# Changing a nanobody against a cupin domain

The target is a cupin domain-containing protein from Bacteroidota, and its sequence may represent just one domain.

Target sequence: MQIKIHDIEWKTGKVKGFLAKELLNLENGSLKLISAEPGNSYPMHTHPDKTEFAYVLEGHPQFKIGSSTYESSPGDCFIFPQKEHHAIINHTGGNCLMLIGAIKSV

The binder is a nanobody (VHH), numbered sequentially along its chain rather than by an antibody convention.

Starting sequence: QVQLVESGGGLVQPGGSLRLSCVASGFTFNLALMNWFRQAPGKEREFVAGVLLDLGITYYADSVKGRFTVSRDDAKNTVYLQMNSLKPEDTGVYYCKRQSLLSPDELWGQGTQVTVSS

In silico complex, binder last:
């Protein structure tokens, strides 16, 4: 099965300025392409039932995970453990691109 | 009441300068992105510049980089946009926006008009 990114439209989710293309939506996991617009944040939040990870494709978004703050570069990978508070911040003048994956806990 | 109030707009000749102010009231001036957006007639709002308050990191759209500077005065809960070397294409209503780091809440000011013409 092939999923072609050009066949998927960008959609605004819960947080304005974070556009998403849903690539995979399985019973036990998901994968999204995320574009974060300049000067926007996905605020501090947690997920009780899944672990998320982010892979940076373009730009230099900031990640807050628990009490730690990380700057990033393309190729960096971050894990948001189940129940751990996290945020994603685009404090740059251009869009940031990343893959956000999730695995539901057992 | 929480609000943002922009001021400092006006009419200026090409090559001129203006300084915009955005005064925040009714909340603590922290844990947020403070952004400037602009909107020309018949166009969508576009990002101009901003600051991540907790780290003091400033960032700019390519079209204004080197001409515009964001600064702040935390004692006055104010963010400034210094606009130099103004061009006719900088004309529009300039809006201040606060994006919370703790919630999806966003807050917009009412805007201040900037007109750059001969």
């Amino acid at each position: 099965m092939q999923i072609k990114i050009h066949d998927i439209e960008w959609k605004t989710g819960k947080v304005k300025g974070f556009l998403a293309k849903e690539l995979l939506n399985l019973e036990n996991g998901s994968l999204k392409l995320i574009s974060a617009e300049p000067g926007n944040s996905y605020p501090m939040h947690t997920h009780p039932d899944k672990t998320e990870f982010a892979y940076v494709l373009e730009g230099h978004p900031q990640f807050k995970i628990g009490s730690s703050t990380y700057e990033s570069s393309p190729g960096d990978c971050f894990i948001f453990p189940q129940k751990e508070h996290h945020a994603i911040i685009n404090h740059t003048g251009g869009n940031c691109l990343m893959l956000i994956g999730a695995i539901k806990s057992v | 009441q929480v609000q943002l109030v922009e001021s400092g707009g006006g009419l200026v000749q090409p090559g001129g300068s203006l300084r915009l102010s955005c005064v925040a009231s009714g909340f603590t001036f922290n844990l947020a992105l403070m952004n400037w957006f602009r909107q020309a007639p018949g166009k969508e709002r576009e990002f101009v510049a901003g600051v991540l308050l907790d780290l003091g990191i400033t960032y700019y759209a390519d079209s204004v980089k080197g001409r515009f500077t964001v600064s702040r005065d935390d004692a006055k809960n104010t963010v400034y946009l210094q606009m130099n070397s103004l061009k006719p294409e900088d004309t529009g209503v300039y809006y201040c926006k606060r994006q919370s780091l703790l919630s999806p809440d966003e807050l917009w000011g009412q805007g201040t008009q900037v007109t750059v013409s001969s």

The site on the target includes strand residues G39, N40, S41, K64 and I89, and loop residues P38, P43, M44 and H91 to G93. All structures and changes in binding here are computed, not measured. Each mutant is built from and compared with the incumbent, the best design so far.

## L101D

What does an acid in place of this CDR3 leucine do?

Prediction: Binding is weaker. L101 packs against target I89 and shares a backbone hydrogen bond with target M44. Aspartate keeps the bond and forms a salt bridge with target K64, but loses the packing, which apparently matters more.

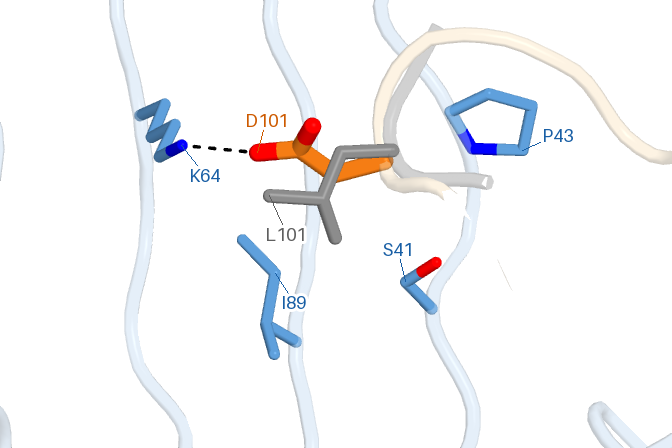
L101D near target S41, P43, K64 and I89, with the old side chain gray, the new one orange and target residues blue. The close-ups each come from a single predicted structure, whose polar contacts are dashed; the text counts only contacts that most of the models share.

## L55T

How does a smaller, polar residue fare here in CDR2?

Prediction: Binding is about the same, and the incumbent stays. Leucine only grazes target Q62 and E71, and threonine makes no lasting contact, so there seems little to lose.

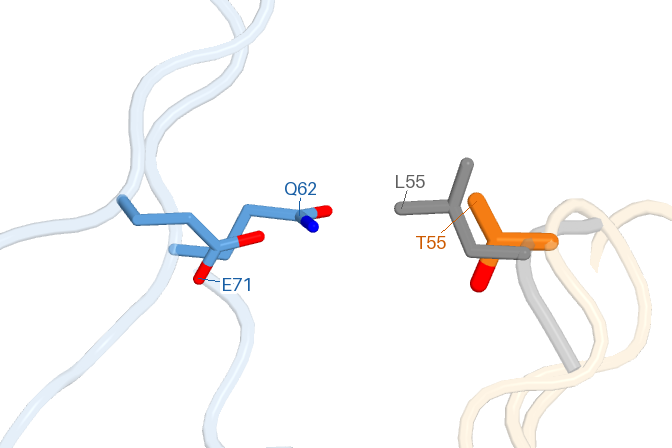
L55T beside target Q62 and E71.

## L33S/D54N/Q99M/P104W

What follows from changing all three CDRs together?

Prediction: The mutant is far less likely to bind, and the model cannot place it reliably. Serine shortens a side chain that rests on target G39, N40 and I89, while asparagine removes the charge paired with target K64. Q99 and P104 make only glancing contacts. No single change can be blamed.

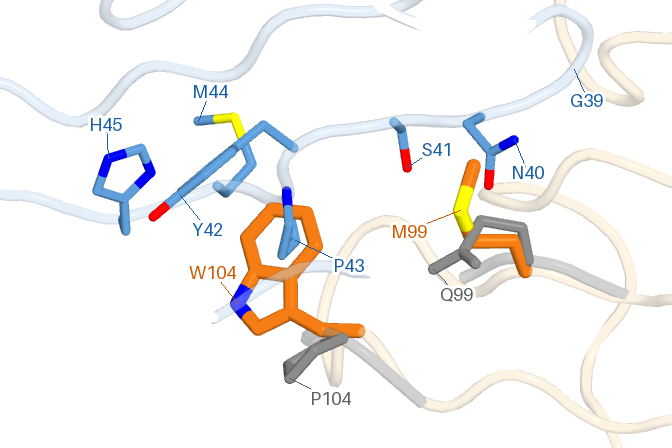
P104W and Q99M, overlaid on the earlier pose, with target G39 to H45.

## L101F

Does an aromatic ring suit this CDR3 position?

Prediction: It underperforms in silico. Phenylalanine keeps the backbone bond to target M44 and extends the packing from I89 to S41 and K64. Binder Q99 and E106 gain packing too. The contacts do not explain the loss, though the ring may fit awkwardly.

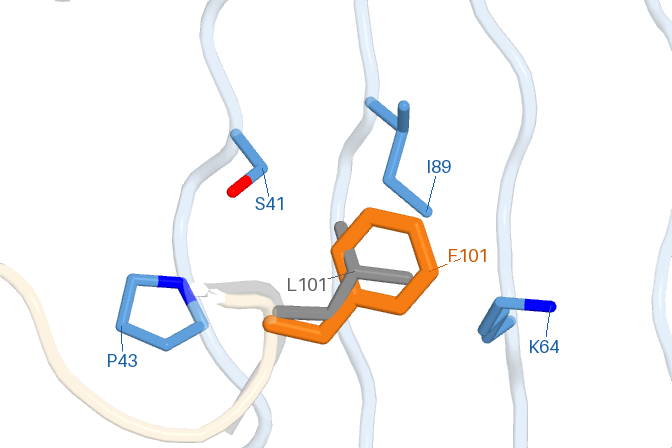
L101F with target S41, P43, K64 and I89.

## S100Q

What happens when this CDR3 serine becomes a longer polar residue?

Prediction: A large loss, with no dependable binding pose. S100 bonds to target S41 through its own backbone, so the serine may matter by supporting the loop's shape.

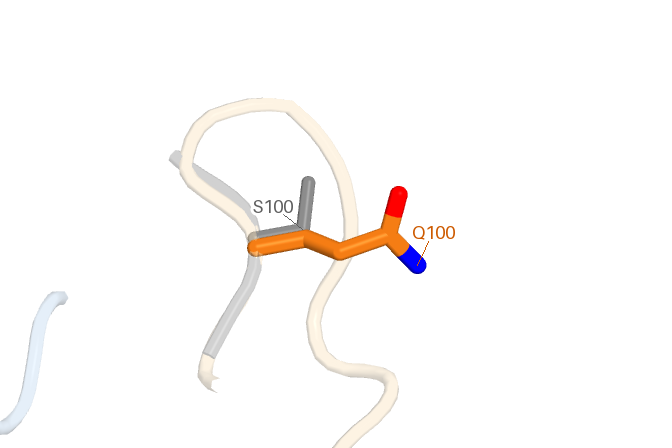
S100Q, with no target residue near enough to draw.

## Q99H

How does histidine compare with glutamine in CDR3?

Prediction: Binding is weaker. Glutamine merely brushes target G39, N40 and S41, whereas histidine packs against and hydrogen bonds to both N40 and S41. These added contacts leave the loss unexplained.

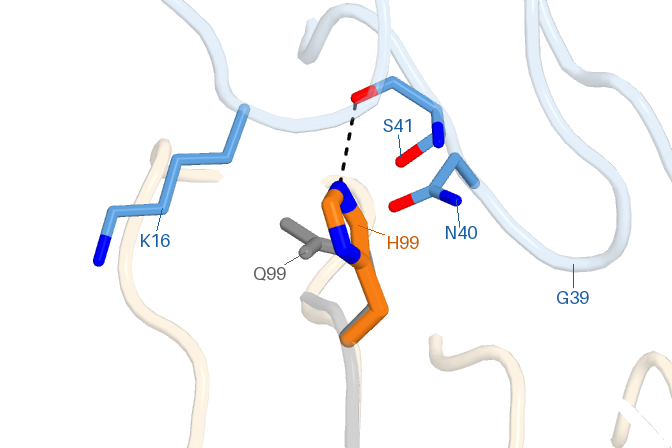
Q99H with target K16, G39, N40 and S41.

## N35H

Can histidine replace this CDR1 asparagine?

Prediction: The mutant greatly underperforms, and its pose is uncertain. N35 lies against target G39 and hydrogen bonds to its backbone. A glycine allows a close approach, which a bulkier ring may be unable to match.

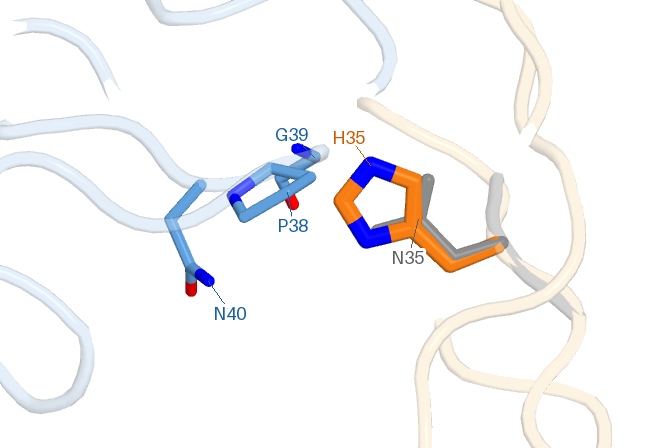
N35H, overlaid on the earlier pose, with target P38, G39 and N40.

## F29D

What comes of swapping a CDR1 aromatic for an acid?

Prediction: Binding is stronger, and F29D becomes the incumbent. Neither residue holds a contact with the target, so any cause is probably indirect, perhaps a shift in how CDR1 sits.

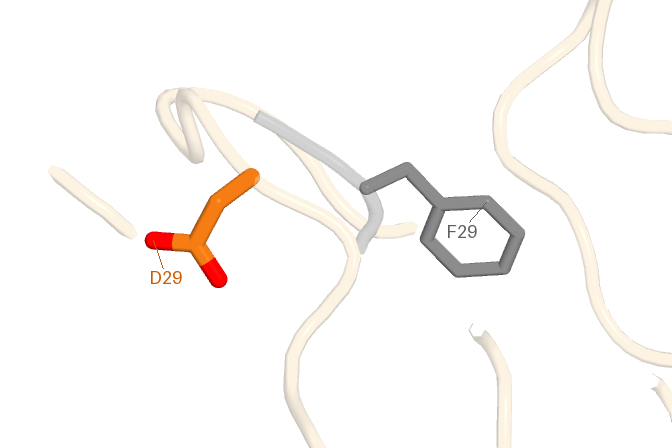
F29D, with the old binder overlaid on the new pose and no target residue near enough to draw.

## N35S

How does a shorter polar residue fare at this CDR1 position?

Prediction: Binding is far weaker, and no reliable pose emerges. Serine may fall short of the target G39 backbone that asparagine bonds to. With histidine also disfavored, the position seems to need a particular length and geometry.

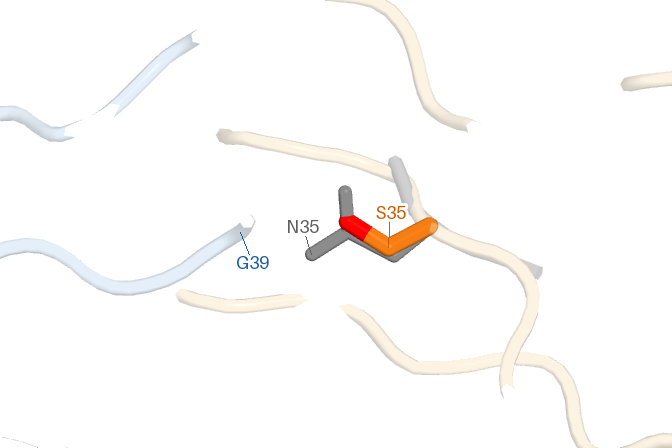
N35S beside target G39.

## N35Q/Y59H/K97S/S103I

What do these changes across the CDRs do together?

Prediction: A large loss, with the placement in doubt. The incumbent's N35 bonds to target G39, Y59 packs on G39, H91 and T92, and K97 bonds to N40, while S103 only skims P43. Altering N35 is a plausible cause, given the single changes there, but it is not isolated.

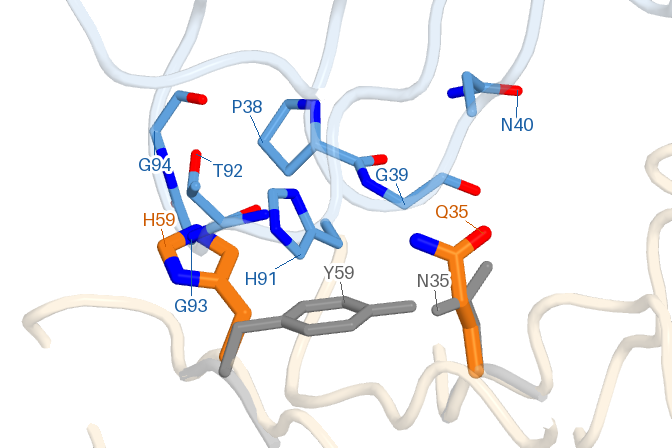
Y59H and N35Q, overlaid on the earlier pose, with target P38 to N40 and H91 to G94.

## L101N

What does a neutral amide do in place of the CDR3 leucine?

Prediction: The mutant is much less likely to bind. Asparagine keeps the contacts with target M44 and I89 and adds a hydrogen bond to S41, while binder L33 reaches target H91. The contacts alone do not explain this, but shielding a polar group from water beside I89 may be costly.

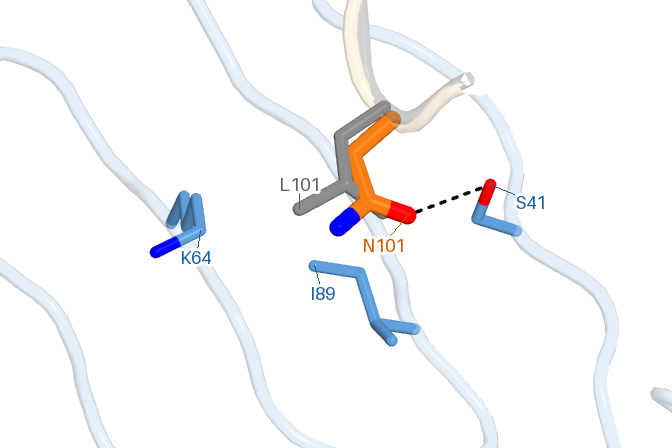
L101N with target S41, K64 and I89.

## S100K

How does a long, positive side chain fare here in CDR3?

Prediction: It underperforms by a wide margin. The backbone bond to target S41 survives, but binder L101 loses its bond to M44 and binder D54 its salt bridge to K64. This suggests that position 100 helps set how the loops meet the target.

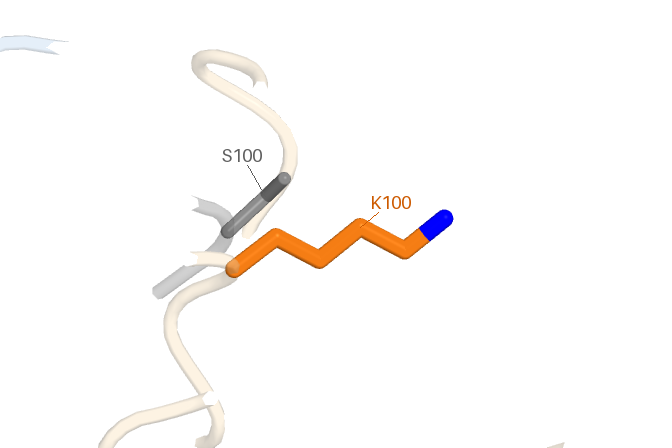
S100K, with no target residue near enough to draw.

## L33Q/L52I/I57T/Q99I

What results from this mix of polar and branched replacements?

Prediction: Binding is far weaker, with no trustworthy pose. L33 normally covers target G39, N40 and I89, and L52 and I57 pack on H91, while Q99 hardly touches the target. Making positions 33 and 57 polar may erode that packing, though the effects cannot be separated.

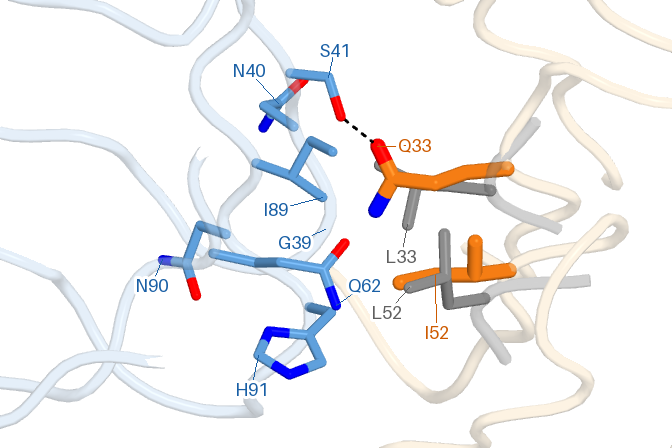
L33Q and L52I with target G39 to S41, Q62 and I89 to H91.

## L31N/Q99I/S100D/P104T

How does a CDR1 change combine with three in CDR3?

Prediction: The result is a large loss. Position 31 stays clear of the target, and I99 and T104 gain packing on target N40 and P43, respectively. However, D100 loses the backbone bond to S41, and binder K97 its bond to N40. Those bonds may outweigh the new packing.

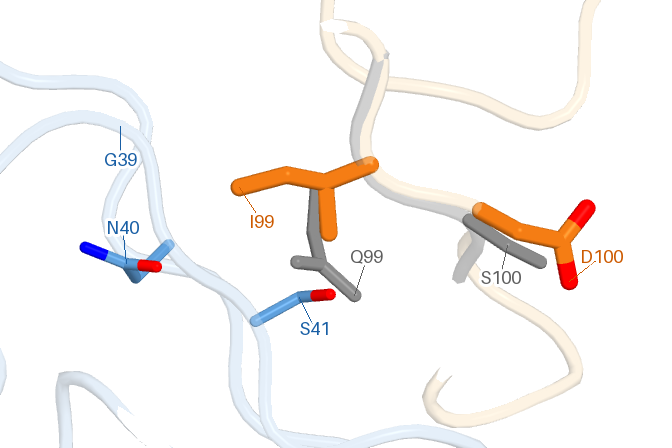
Q99I and S100D with target G39, N40 and S41.

## L31N/L33M/L55T/Q99K

What happens when three leucines and a glutamine are replaced?

Prediction: The mutant outperforms in silico and becomes the incumbent, carrying these changes alongside F29D. Flexible M33 keeps leucine's packing on target G39, N40 and I89 and adds H91. K99 turns a glancing contact into a hydrogen bond to the target S41 backbone. Binder F47 gains contact with G39 as Y59 loses it. N31 and T55 make no steady contact, so M33 and K99 are plausible contributors, but neither is tested alone.

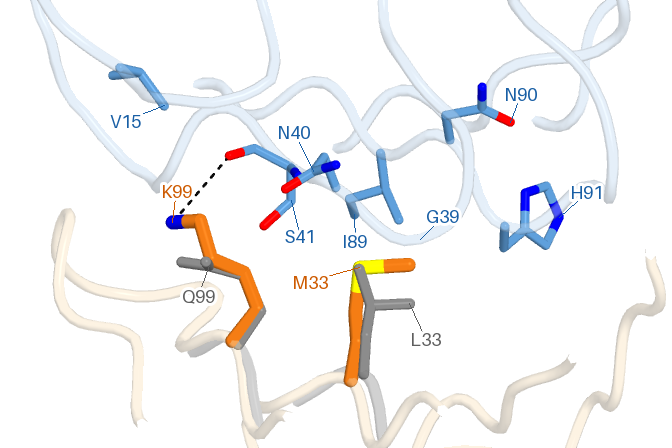
L33M and Q99K with target V15, G39 to S41 and I89 to H91.

## M33I

Can a branched hydrophobic residue stand in for this CDR1 methionine?

Prediction: Binding is much weaker. Of methionine's partners on the target, isoleucine keeps only I89. Binder K99 and S100 both lose their bonds to target S41, although K99 gains packing on N40 and S41. Branching next to the backbone seems to deny the reach that leucine and methionine offer.

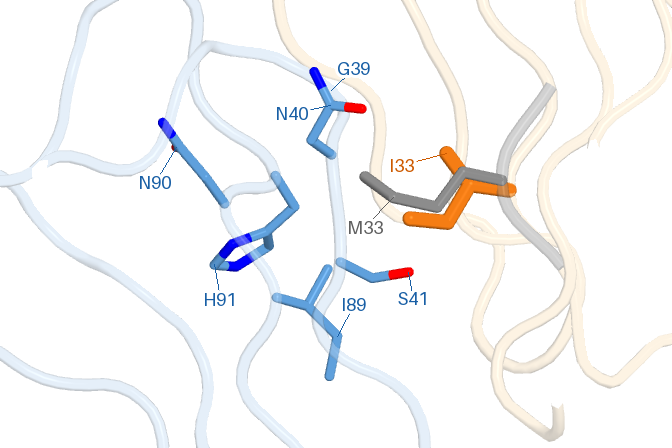
M33I with target G39 to S41 and I89 to H91.

## L101V

What does a smaller aliphatic residue do in CDR3?

Prediction: Binding is essentially unchanged, so the incumbent keeps its leucine. Valine preserves the contacts with target M44 and I89 and also packs on K64, though binder K99 loses its bond to S41. Together with the other changes here, this points to a preference for modestly sized aliphatic side chains.

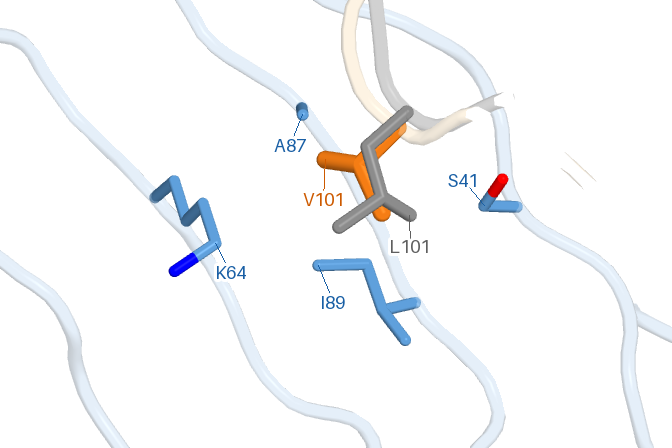
L101V with target S41, K64, A87 and I89.

## L52V/T55E/S100D/P104T

How do paired changes in CDR2 and CDR3 fare?

Prediction: The mutant is less likely to bind. E55 gains a hydrogen bond to target Q62 and a salt bridge to K64, but sits near the like-charged E71, and binder D54 loses its own bridge. V52 and T104 loosen the packing on target H91 and P43, and positions 99 and 100 lose their bonds to S41. The new contacts apparently cannot offset these losses.

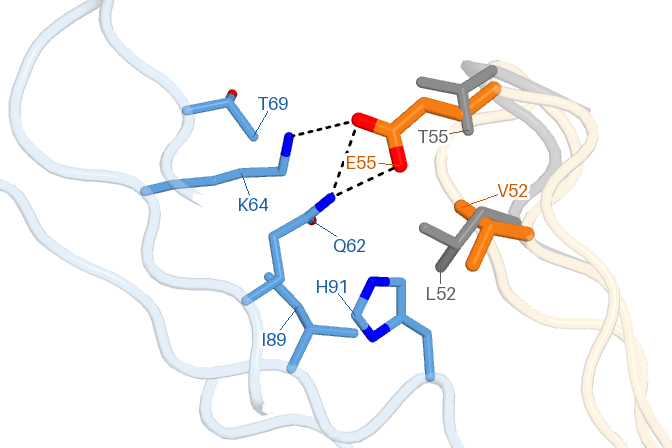
L52V and T55E with target Q62, K64, T69, I89 and H91.

## What this target wants from a binder

The best design overall is F29D/L31N/L33M/L55T/Q99K. Its predicted binding is far stronger than the starting design's, and its interface is modelled with confidence.

Final sequence: QVQLVESGGGLVQPGGSLRLSCVASGFTDNNAMMNWFRQAPGKEREFVAGVLLDTGITYYADSVKGRFTVSRDDAKNTVYLQMNSLKPEDTGVYYCKRKSLLSPDELWGQGTQVTVSS

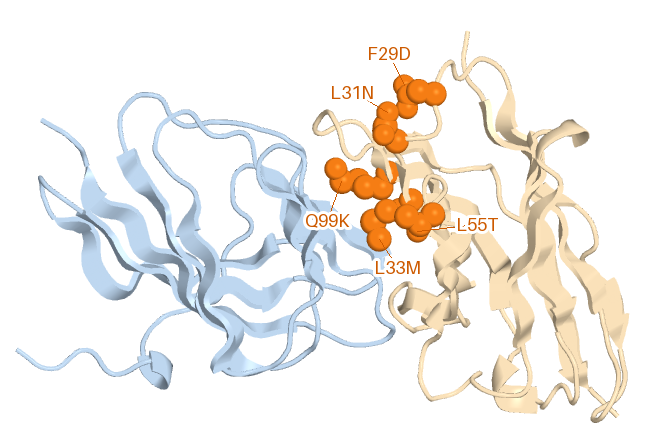
The final complex, with the target pale blue, the binder pale orange and side chains that differ from the start as orange spheres.

The predictions favor asparagine at binder position 35, bonded to the target G39 backbone, and serine at 100, with its backbone bonded to target S41. They favor a far-reaching hydrophobic residue at 33, methionine in the best design, and leucine or valine at 101 against target I89. Aspartate at 29 is favored without any steady contact.

Other contacts appear in the best design, but their individual worth is untested. Binder F47, L52, I57 and Y59 pack around target P38, G39 and H91 to G93, and P104 rests on P43. Binder K97 and K99 bond to target N40 and S41, and D54 pairs with K64.

The predictions argue against replacing N35, lengthening S100, and placing isoleucine at 33, histidine at 99, or a polar or aromatic residue at 101. In these models, preserving shape and backbone hydrogen bonds seems to matter more than adding contacts.